Designing a minibinder against a Planctomycetota DUF1569 protein

The starting design is an 84-residue, three-helix minibinder that rests against a helical stretch and nearby loops of its target, a DUF1569 domain-containing protein from Planctomycetota.

Target: MTTVDTKTAPRRSLTLGSIDELERELDRIDAAIQAGTIGHTGNWTPGQIGEHCAKFMRFSIDGFPTLAPGILRFFGRMFLLKKAMGPEPLPSGFKLPKQASVLLPSDSVTDATGIGELRMQVKRLQNGERMTQTSPLLGKLTHEQWVVLQLKHCAMHLSFITY

Starting design: MEEEMTEEKREEMIEELRGKFPDYGFTREQLKEILDDLIERMTKVMEEFEKAAEENGEDGEFDFDALIDAFGEAMDEAVKRALQ

Computed backbone of the complex, before any changes:
């Protein structure tokens, strides 16, 4: 069994313009899970994708357990923030560093469970909770900046899901 | 809008360095020298990563492990220089 190179793996073109659009994408994914037509083109199952995205969103609300050193966050912010907030999609193929292993999904999460975890975080935002916690590489972000980053992050990972 | 280095942020970084190397007994001036050296080295590292991403376009890869390794190497060199 060969791992997939996510830099070159096929994936859909997916752009999410709002938290509500993300919710509707999750509705389509849930329908595919129910219909048994769900699949994926990358190394993570749909459930793993959901769990990973859910963790990143949850930590932006509740706080990340580990941050890059402050000096590295300063340079990350200086060189990366403008691009992260820009209109272009996030690139695929990034590998999580060892220090961010908390963001890795479990091997055993089901599709329904993992997508459900992401939906739970989406509902928190729709109910008025705000993302105000420090980004592990980009430093302090406003809720509005977090929304941009979360939508781009979800779009990148969810683009590997087929239905 | 990019954030610039303020004196407040500089002091935070000095304290971070002090906490990272508690057994070395670095003076504040030694920590300042380490920080200044590290800033210079990391500016070059980040410029190289930015250039590589631009030259490779869509095929460019931002390797966070390579960035973290480069940060560790820059830190090691700055500390070695301060011990001389």
């Amino acid at each position: 069994m060969t791992t997939v190179d996510t830099k070159t793996a096929p994936r859909r073109s997916l752009t999410l313009g709002s938290i509500d659009e993300l919710e509707r994408e999750l509705d389509r994914i849930d329908a595919a899970i129910q219909a048994g037509t769900i699949g994926h083109t990358g190394n993570w199952t749909p459930g793993q994708i959901g769990e990973h995205c859910a963790k990143f969103m949850r930590f932006s609300i509740d706080g990340f357990p580990t941050l890059a050193p402050g000096i590295l966050r300063f340079f990350g912010r200086m060189f990366l923030l403008k691009k992260a907030m820009g209109p272009e999609p996030l690139p695929s193929g990034f590998k999580l560093p060892k220090q961010a292993s908390v963001l890795l999904p479990s091997d055993s999460v089901t599709d329904a469970t993992g997508i459900g975890e992401l939906r739970m975080q989406v509902k928190r935002l729709q109910n008025g909770e705000r993302m105000t916690q420090t980004s592990p590489l980009l430093g302090k972000l406003t809720h509005e900046q977090w929304v941009v980053l979360q939508l781009k992050h979800c779009a990148m990972h969810l683009s590997f899901i087929t239905y | 809008m990019e954030e610039e280095m303020t004196e407040e942020k500089r002091e935070e970084m000095i304290e971070e360095l002090r906490g990272k190397f508690p057994d070395y007994g670095f003076t504040r001036e030694q920590l300042k020298e380490i920080l200044d050296d590290l800033i210079e080295r990391m500016t070059k590292v980040m410029e190289e990563f930015e250039k590589a991403a631009e030259e490779n376009g869509e095929d460019g890869e931002f390797d966070f492990d390579a960035l973290i390794d480069a940060f560790g190497e820059a830190m090691d060199e700055a500390v070695k220089r301060a011990l001389q």

Every structure and binding effect here is computed, not measured. The binder's first helix covers target Ile71 and Phe74, its second meets target Phe75 and Phe79, and its third, with the preceding loop, reaches target Leu72, Phe94 and Pro97. Each variant carries binder mutations and is compared with the parent, the best design so far, which it replaces only by doing better.

1. Would Glu16→Leu/Met46→Phe be expected to mature affinity? Yes, it is predicted to, and it becomes the parent. Phe46 spreads across target Leu72, Phe75, Gly76, Phe79 and Leu80, where methionine meets only Phe79. Leu16 gives up a hydrogen bond to the target's Gly70 backbone and just grazes Ile71. The ring plausibly fills a hydrophobic patch better, but with two mutations and a shifted pose, credit is uncertain.

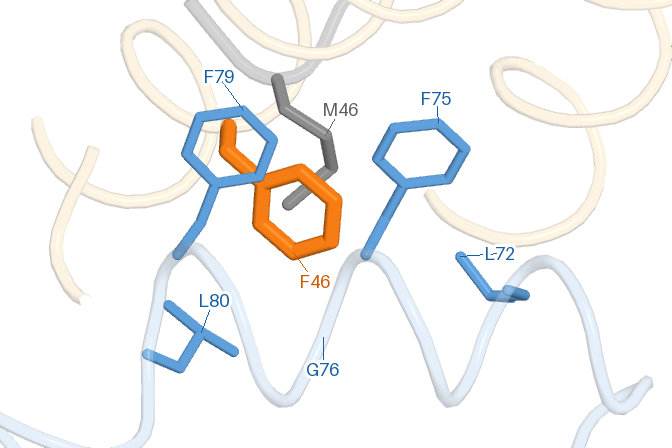
Met46→Phe, old side chain gray and new orange, with target Leu72, Phe75, Phe79 and Leu80 in blue. These views use one predicted model apiece and draw its polar contacts as dashes; a bond that most other predictions lack is treated as absent in the text.

2. What, is the predicted effect of Glu58→Pro/Phe62→Ile/Asp65→Gln/Lys80→Glu on binding? Positive, and all four carry forward. Pro58 makes a backbone hydrogen bond with target Ser92. Ile62 keeps target Phe94 and adds Pro91, though it drops a backbone bond to Gly93. Gln65 repeats aspartate's contacts, and Glu80 has no stable partner. A closer fit between the two loops may be responsible.

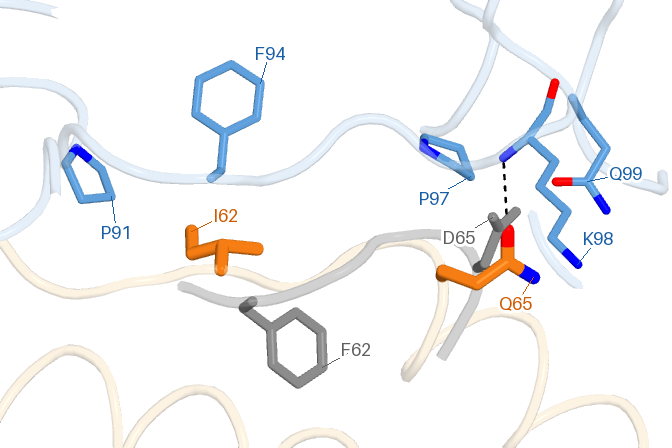
Phe62→Ile/Asp65→Gln beside target Pro91, Phe94, Pro97 and Lys98.

3. Will Asp59→Ser/Glu61→Ile let the binder engage the target more strongly? No, about as strongly, by prediction, so the parent stays. Ser59 trades a salt bridge with target Arg11 for a hydrogen bond to the Lys7 backbone, while Ile61 firms up glancing contacts with target Lys7 and Gly93. Gains and losses may cancel.

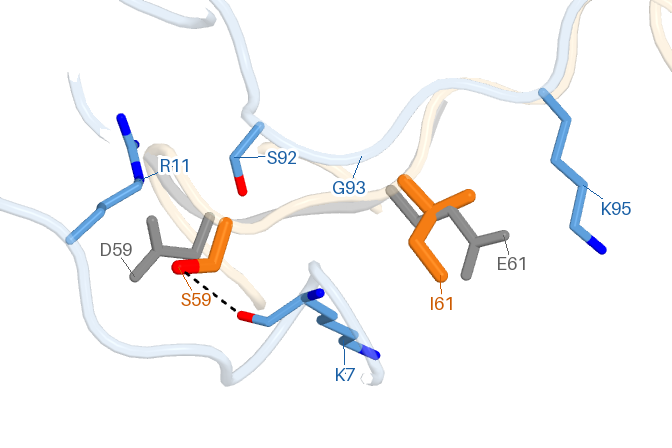
Asp59→Ser/Glu61→Ile near target Lys7, Arg11 and Gly93.

4. Does the Met13→Leu/Ile39→His variant show enhanced computed affinity over the parent? Yes, enhanced, and it takes over. Position 13 still touches target Ile71, Phe74 and Phe75, and position 39 still touches Phe75, so the contacts leave this gain unexplained.

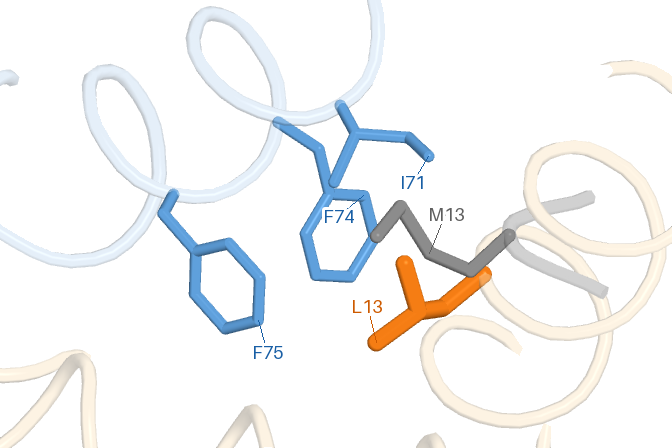
Met13→Leu against target Ile71, Phe74 and Phe75.

5. Does Glu2→Arg/His39→Arg/Phe49→Pro improve predicted binding? No, it makes it far worse. Arg39 keeps target Phe75, but Arg2 loses target Met78 and Pro49 loses target Leu80. Proline lacks the amide hydrogen a helix relies on and may distort the second helix, though its effect is not isolated.

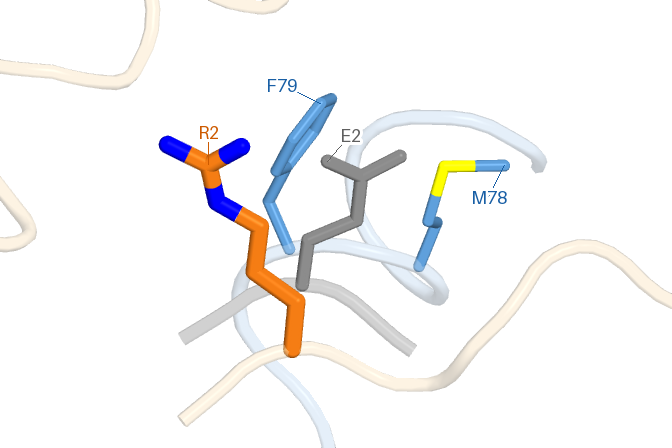
Glu2→Arg with target Met78 and Phe79.

6. Would Glu3→Pro/Leu16→Lys/Asp63→Ile/Phe64→Tyr count as affinity-maturing? No, it sharply erodes modelled affinity. Tyr64 retains target Pro97 but loses Phe94, Leu137 and a backbone bond to Lys95. Pro3 loses a backbone bond to target Met78, Lys16 brings charge against target Ile71 and Phe74, and Ile63 finds no partner. Several of these could contribute.

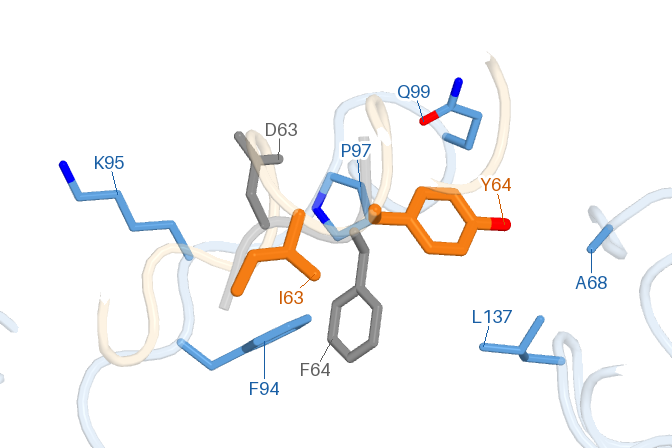
Asp63→Ile/Phe64→Tyr near target Phe94, Lys95, Pro97 and Leu137.

7. How is Leu35→Ala/Phe64→Ile expected to affect binding? Neutrally, so the parent stands. Position 35 has no lasting target contact either way. Ile64 lets go of target Leu137 but keeps Phe94, Pro97 and the Lys95 backbone bond, suggesting that a smaller hydrophobic side chain suffices.

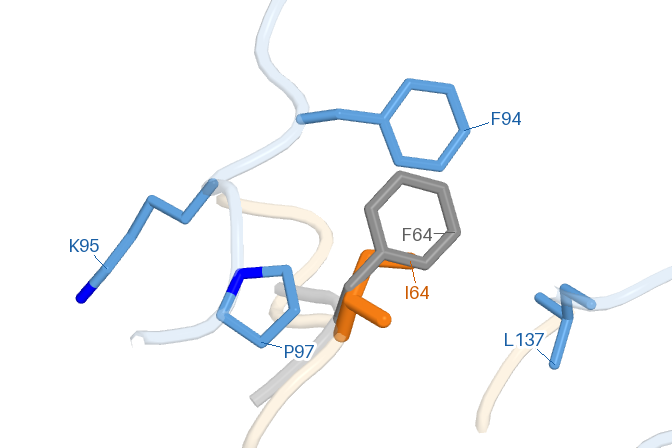
Phe64→Ile among target Phe94, Lys95, Pro97 and Leu137.

8. Will Met5→Leu/Met42→Lys/Ile62→Leu/Phe71→Tyr make the binder hold on more strongly? No, far less strongly, according to the prediction. The variant cannot be placed reliably, so its contacts are unknown. In the parent all four positions meet hydrophobic target residues, and replacing Met42 with a charge beside target Phe75 is one suspect.

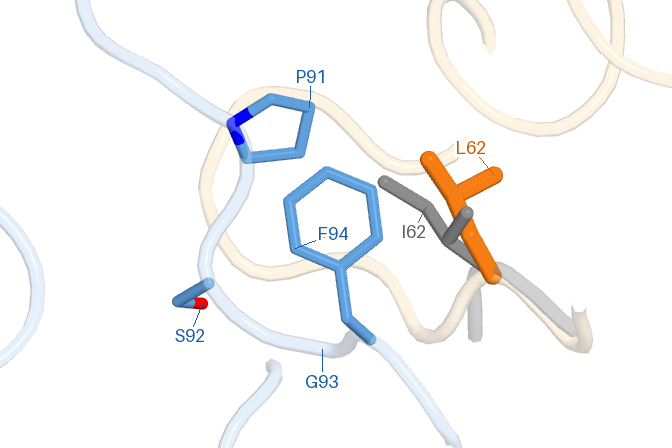
Ile62→Leu with target Pro91, Ser92, Gly93 and Phe94.

9. Is predicted affinity enhanced in the Glu3→Lys/Ala53→Met/Phe71→Asn variant? Yes, and this is the new parent. Met53 settles on target Pro91, which alanine hardly reaches, and Lys3 exchanges a backbone bond to target Met78 for contact with Phe79. Asn71 loses target Pro69 and Ile71 but keeps Leu72, where binder Leu67 and Ile68 join it. The new packing may outweigh the lost ring.

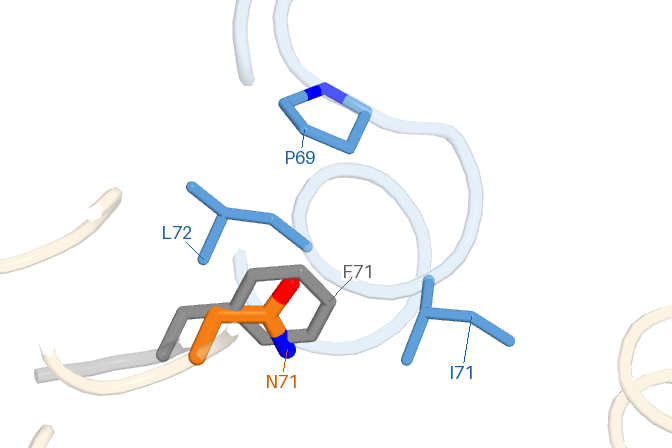
Phe71→Asn facing target Pro69, Ile71 and Leu72.

10. Does Thr43→Phe/Met75→Trp improve binding? No, modelled binding is worse. Phe43 still meets only target Phe79, and Trp75 only target Ile71, while binder Lys3 loses Phe79. The larger rings may crowd the interface, but contacts also form elsewhere, leaving the cause unclear.

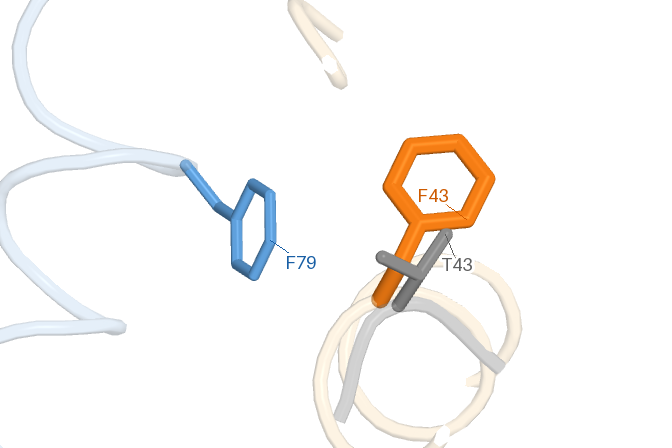
Thr43→Phe next to target Phe79.

11. Would Lys3→Tyr/Leu17→Tyr/His39→Met mature affinity? No, predicted affinity erodes badly. Tyr3 moves from target Phe79 to Phe74, Tyr17 adds a hydrogen bond to the target's Ile71 backbone, and Met39 swaps target Met78 for Ile71 and Phe74. Binder Glu12 and Leu13 lose Phe74, so the newcomers may disrupt better packing.

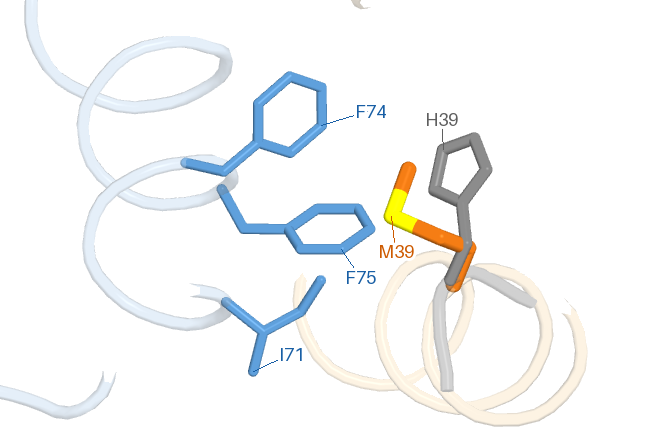
His39→Met by target Ile71, Phe74 and Phe75, with the old binder laid onto the new pose.

12. What is the computed effect of Leu38→Val/Thr43→Tyr/Phe46→Leu on binding? Strongly negative. Leu46 keeps target Phe75 and Phe79 but loses Leu72, Gly76 and Leu80. The shorter Val38 only brushes target Phe75, and Tyr43 stays on Phe79. Poorer coverage of the hydrophobic patch seems likely to matter, although a ring at 43 also featured in an earlier setback.

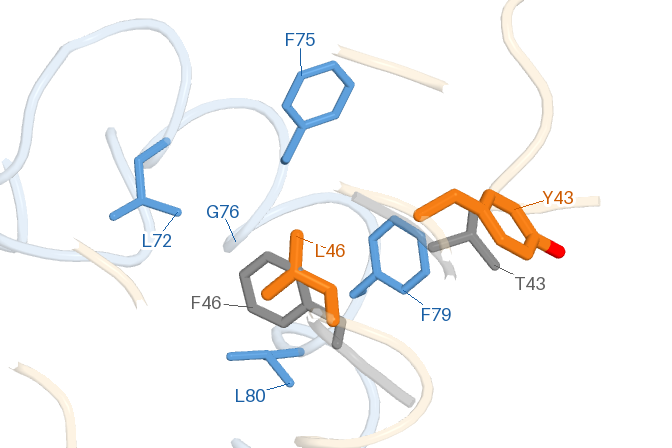
Thr43→Tyr/Phe46→Leu against target Leu72, Phe75, Phe79 and Leu80.

13. Will Lys9→Gln/Gly60→Val engage the target more strongly? No, less strongly, as modelled. Gln9 keeps target Phe74, and Val60 reaches target Pro91, which glycine does not, while binder Met53 loses it. Valine may be displacing a better partner.

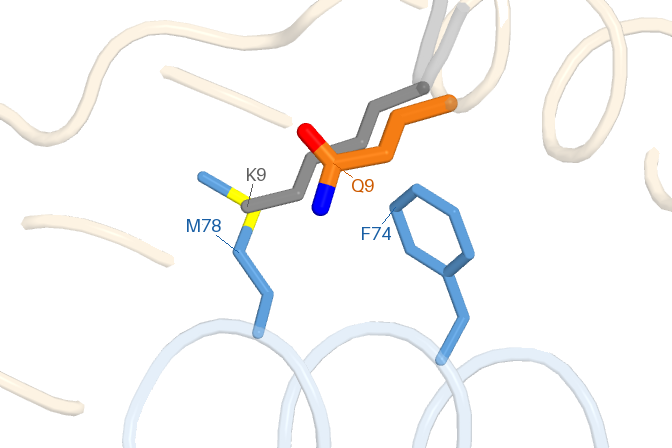
Lys9→Gln near target Phe74 and Met78.

14. Does Phe49→Trp/Glu50→Phe/Ile62→Arg/Phe64→Tyr show enhanced affinity over the parent? No, predicted affinity is greatly diminished. Trp49 and Phe50 stay on target Leu80, with Trp49 adding Phe94, but Arg62 loses target Pro91 and Tyr64 again loses Phe94. More polar side chains may suit this nonpolar loop surface poorly.

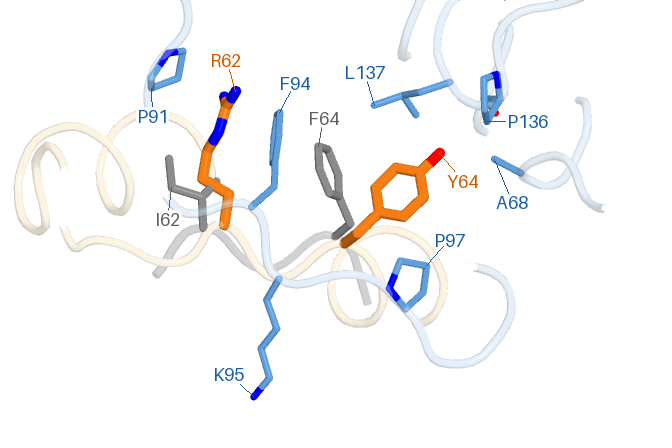
Ile62→Arg/Phe64→Tyr beside target Pro91, Phe94, Pro97 and Leu137.

15. Does Asn56→Glu/Phe64→Ile improve computed binding? No, it is roughly neutral, and the parent remains. Glu56 gains only a faint touch on target Lys7. Ile64 again keeps target Phe94 and Pro97, and binder Leu67 picks up the Leu137 contact it drops, perhaps compensating.

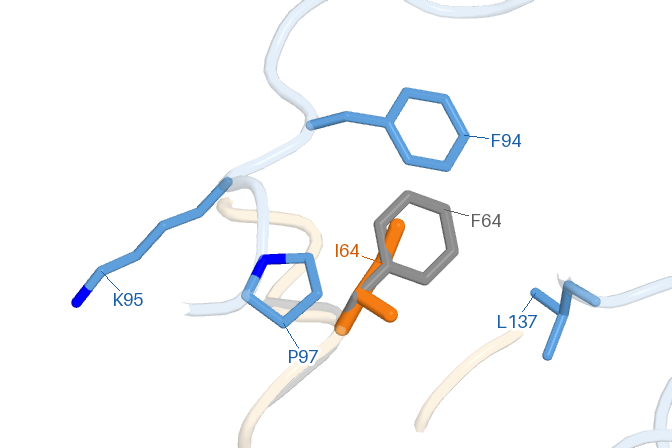
Phe64→Ile with target Phe94, Lys95, Pro97 and Leu137.

16. Would Leu38→Asp/Asn71→His be an affinity-maturing change? No, it severely erodes predicted affinity. In the parent, Leu38 rests on target Phe75 and Asn71 on target Leu72, but the variant has no trustworthy pose to compare. Burying aspartate's charge against an aromatic ring would plausibly be costly.

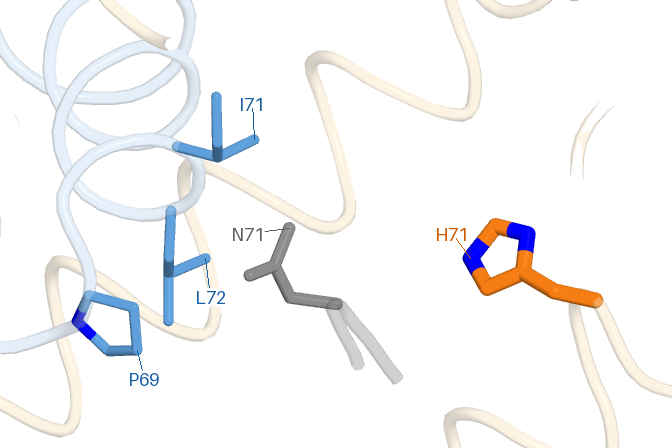
Asn71→His near target Pro69, Ile71 and Leu72, with the variant laid onto the earlier design's pose.

The best design is variant 9, which also carries the mutations of variants 1, 2 and 4. It has a confidently modelled interface and is predicted to bind far better than the start.

Final design: MEKEMTEEKREELIELLRGKFPDYGFTREQLKEILDDLHERMTKVFEEFEKAMEENGPDGEIDFQALIDANGEAMDEAVERALQ

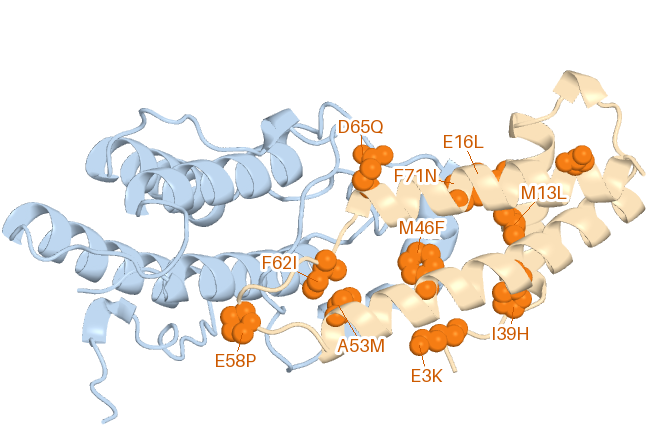
The final complex, target pale blue and binder pale orange, with side chains that differ from the start as orange spheres.

So what does this target want? The predictions favor broad hydrophobic cover of its helical stretch: binder Phe46 spanning target Leu72 to Leu80, Leu38 and Met42 on target Phe75, and leucines at 13, 16 and 17 around target Ile71 and Phe74. Polar His39 and Asn71 fit alongside. For the target's Pro91 to Lys98 loop, they favor binder Met53, Ile62 and either phenylalanine or isoleucine at 64, with backbone hydrogen bonds to target Gly93 and Lys95.

Because mutations come in groups, individual warnings are inferences. The predictions disfavor variants with charge at binder positions 38, 42 or 62, tyrosine at 64, an aromatic ring at 43, a smaller side chain at 46, or proline within the second helix.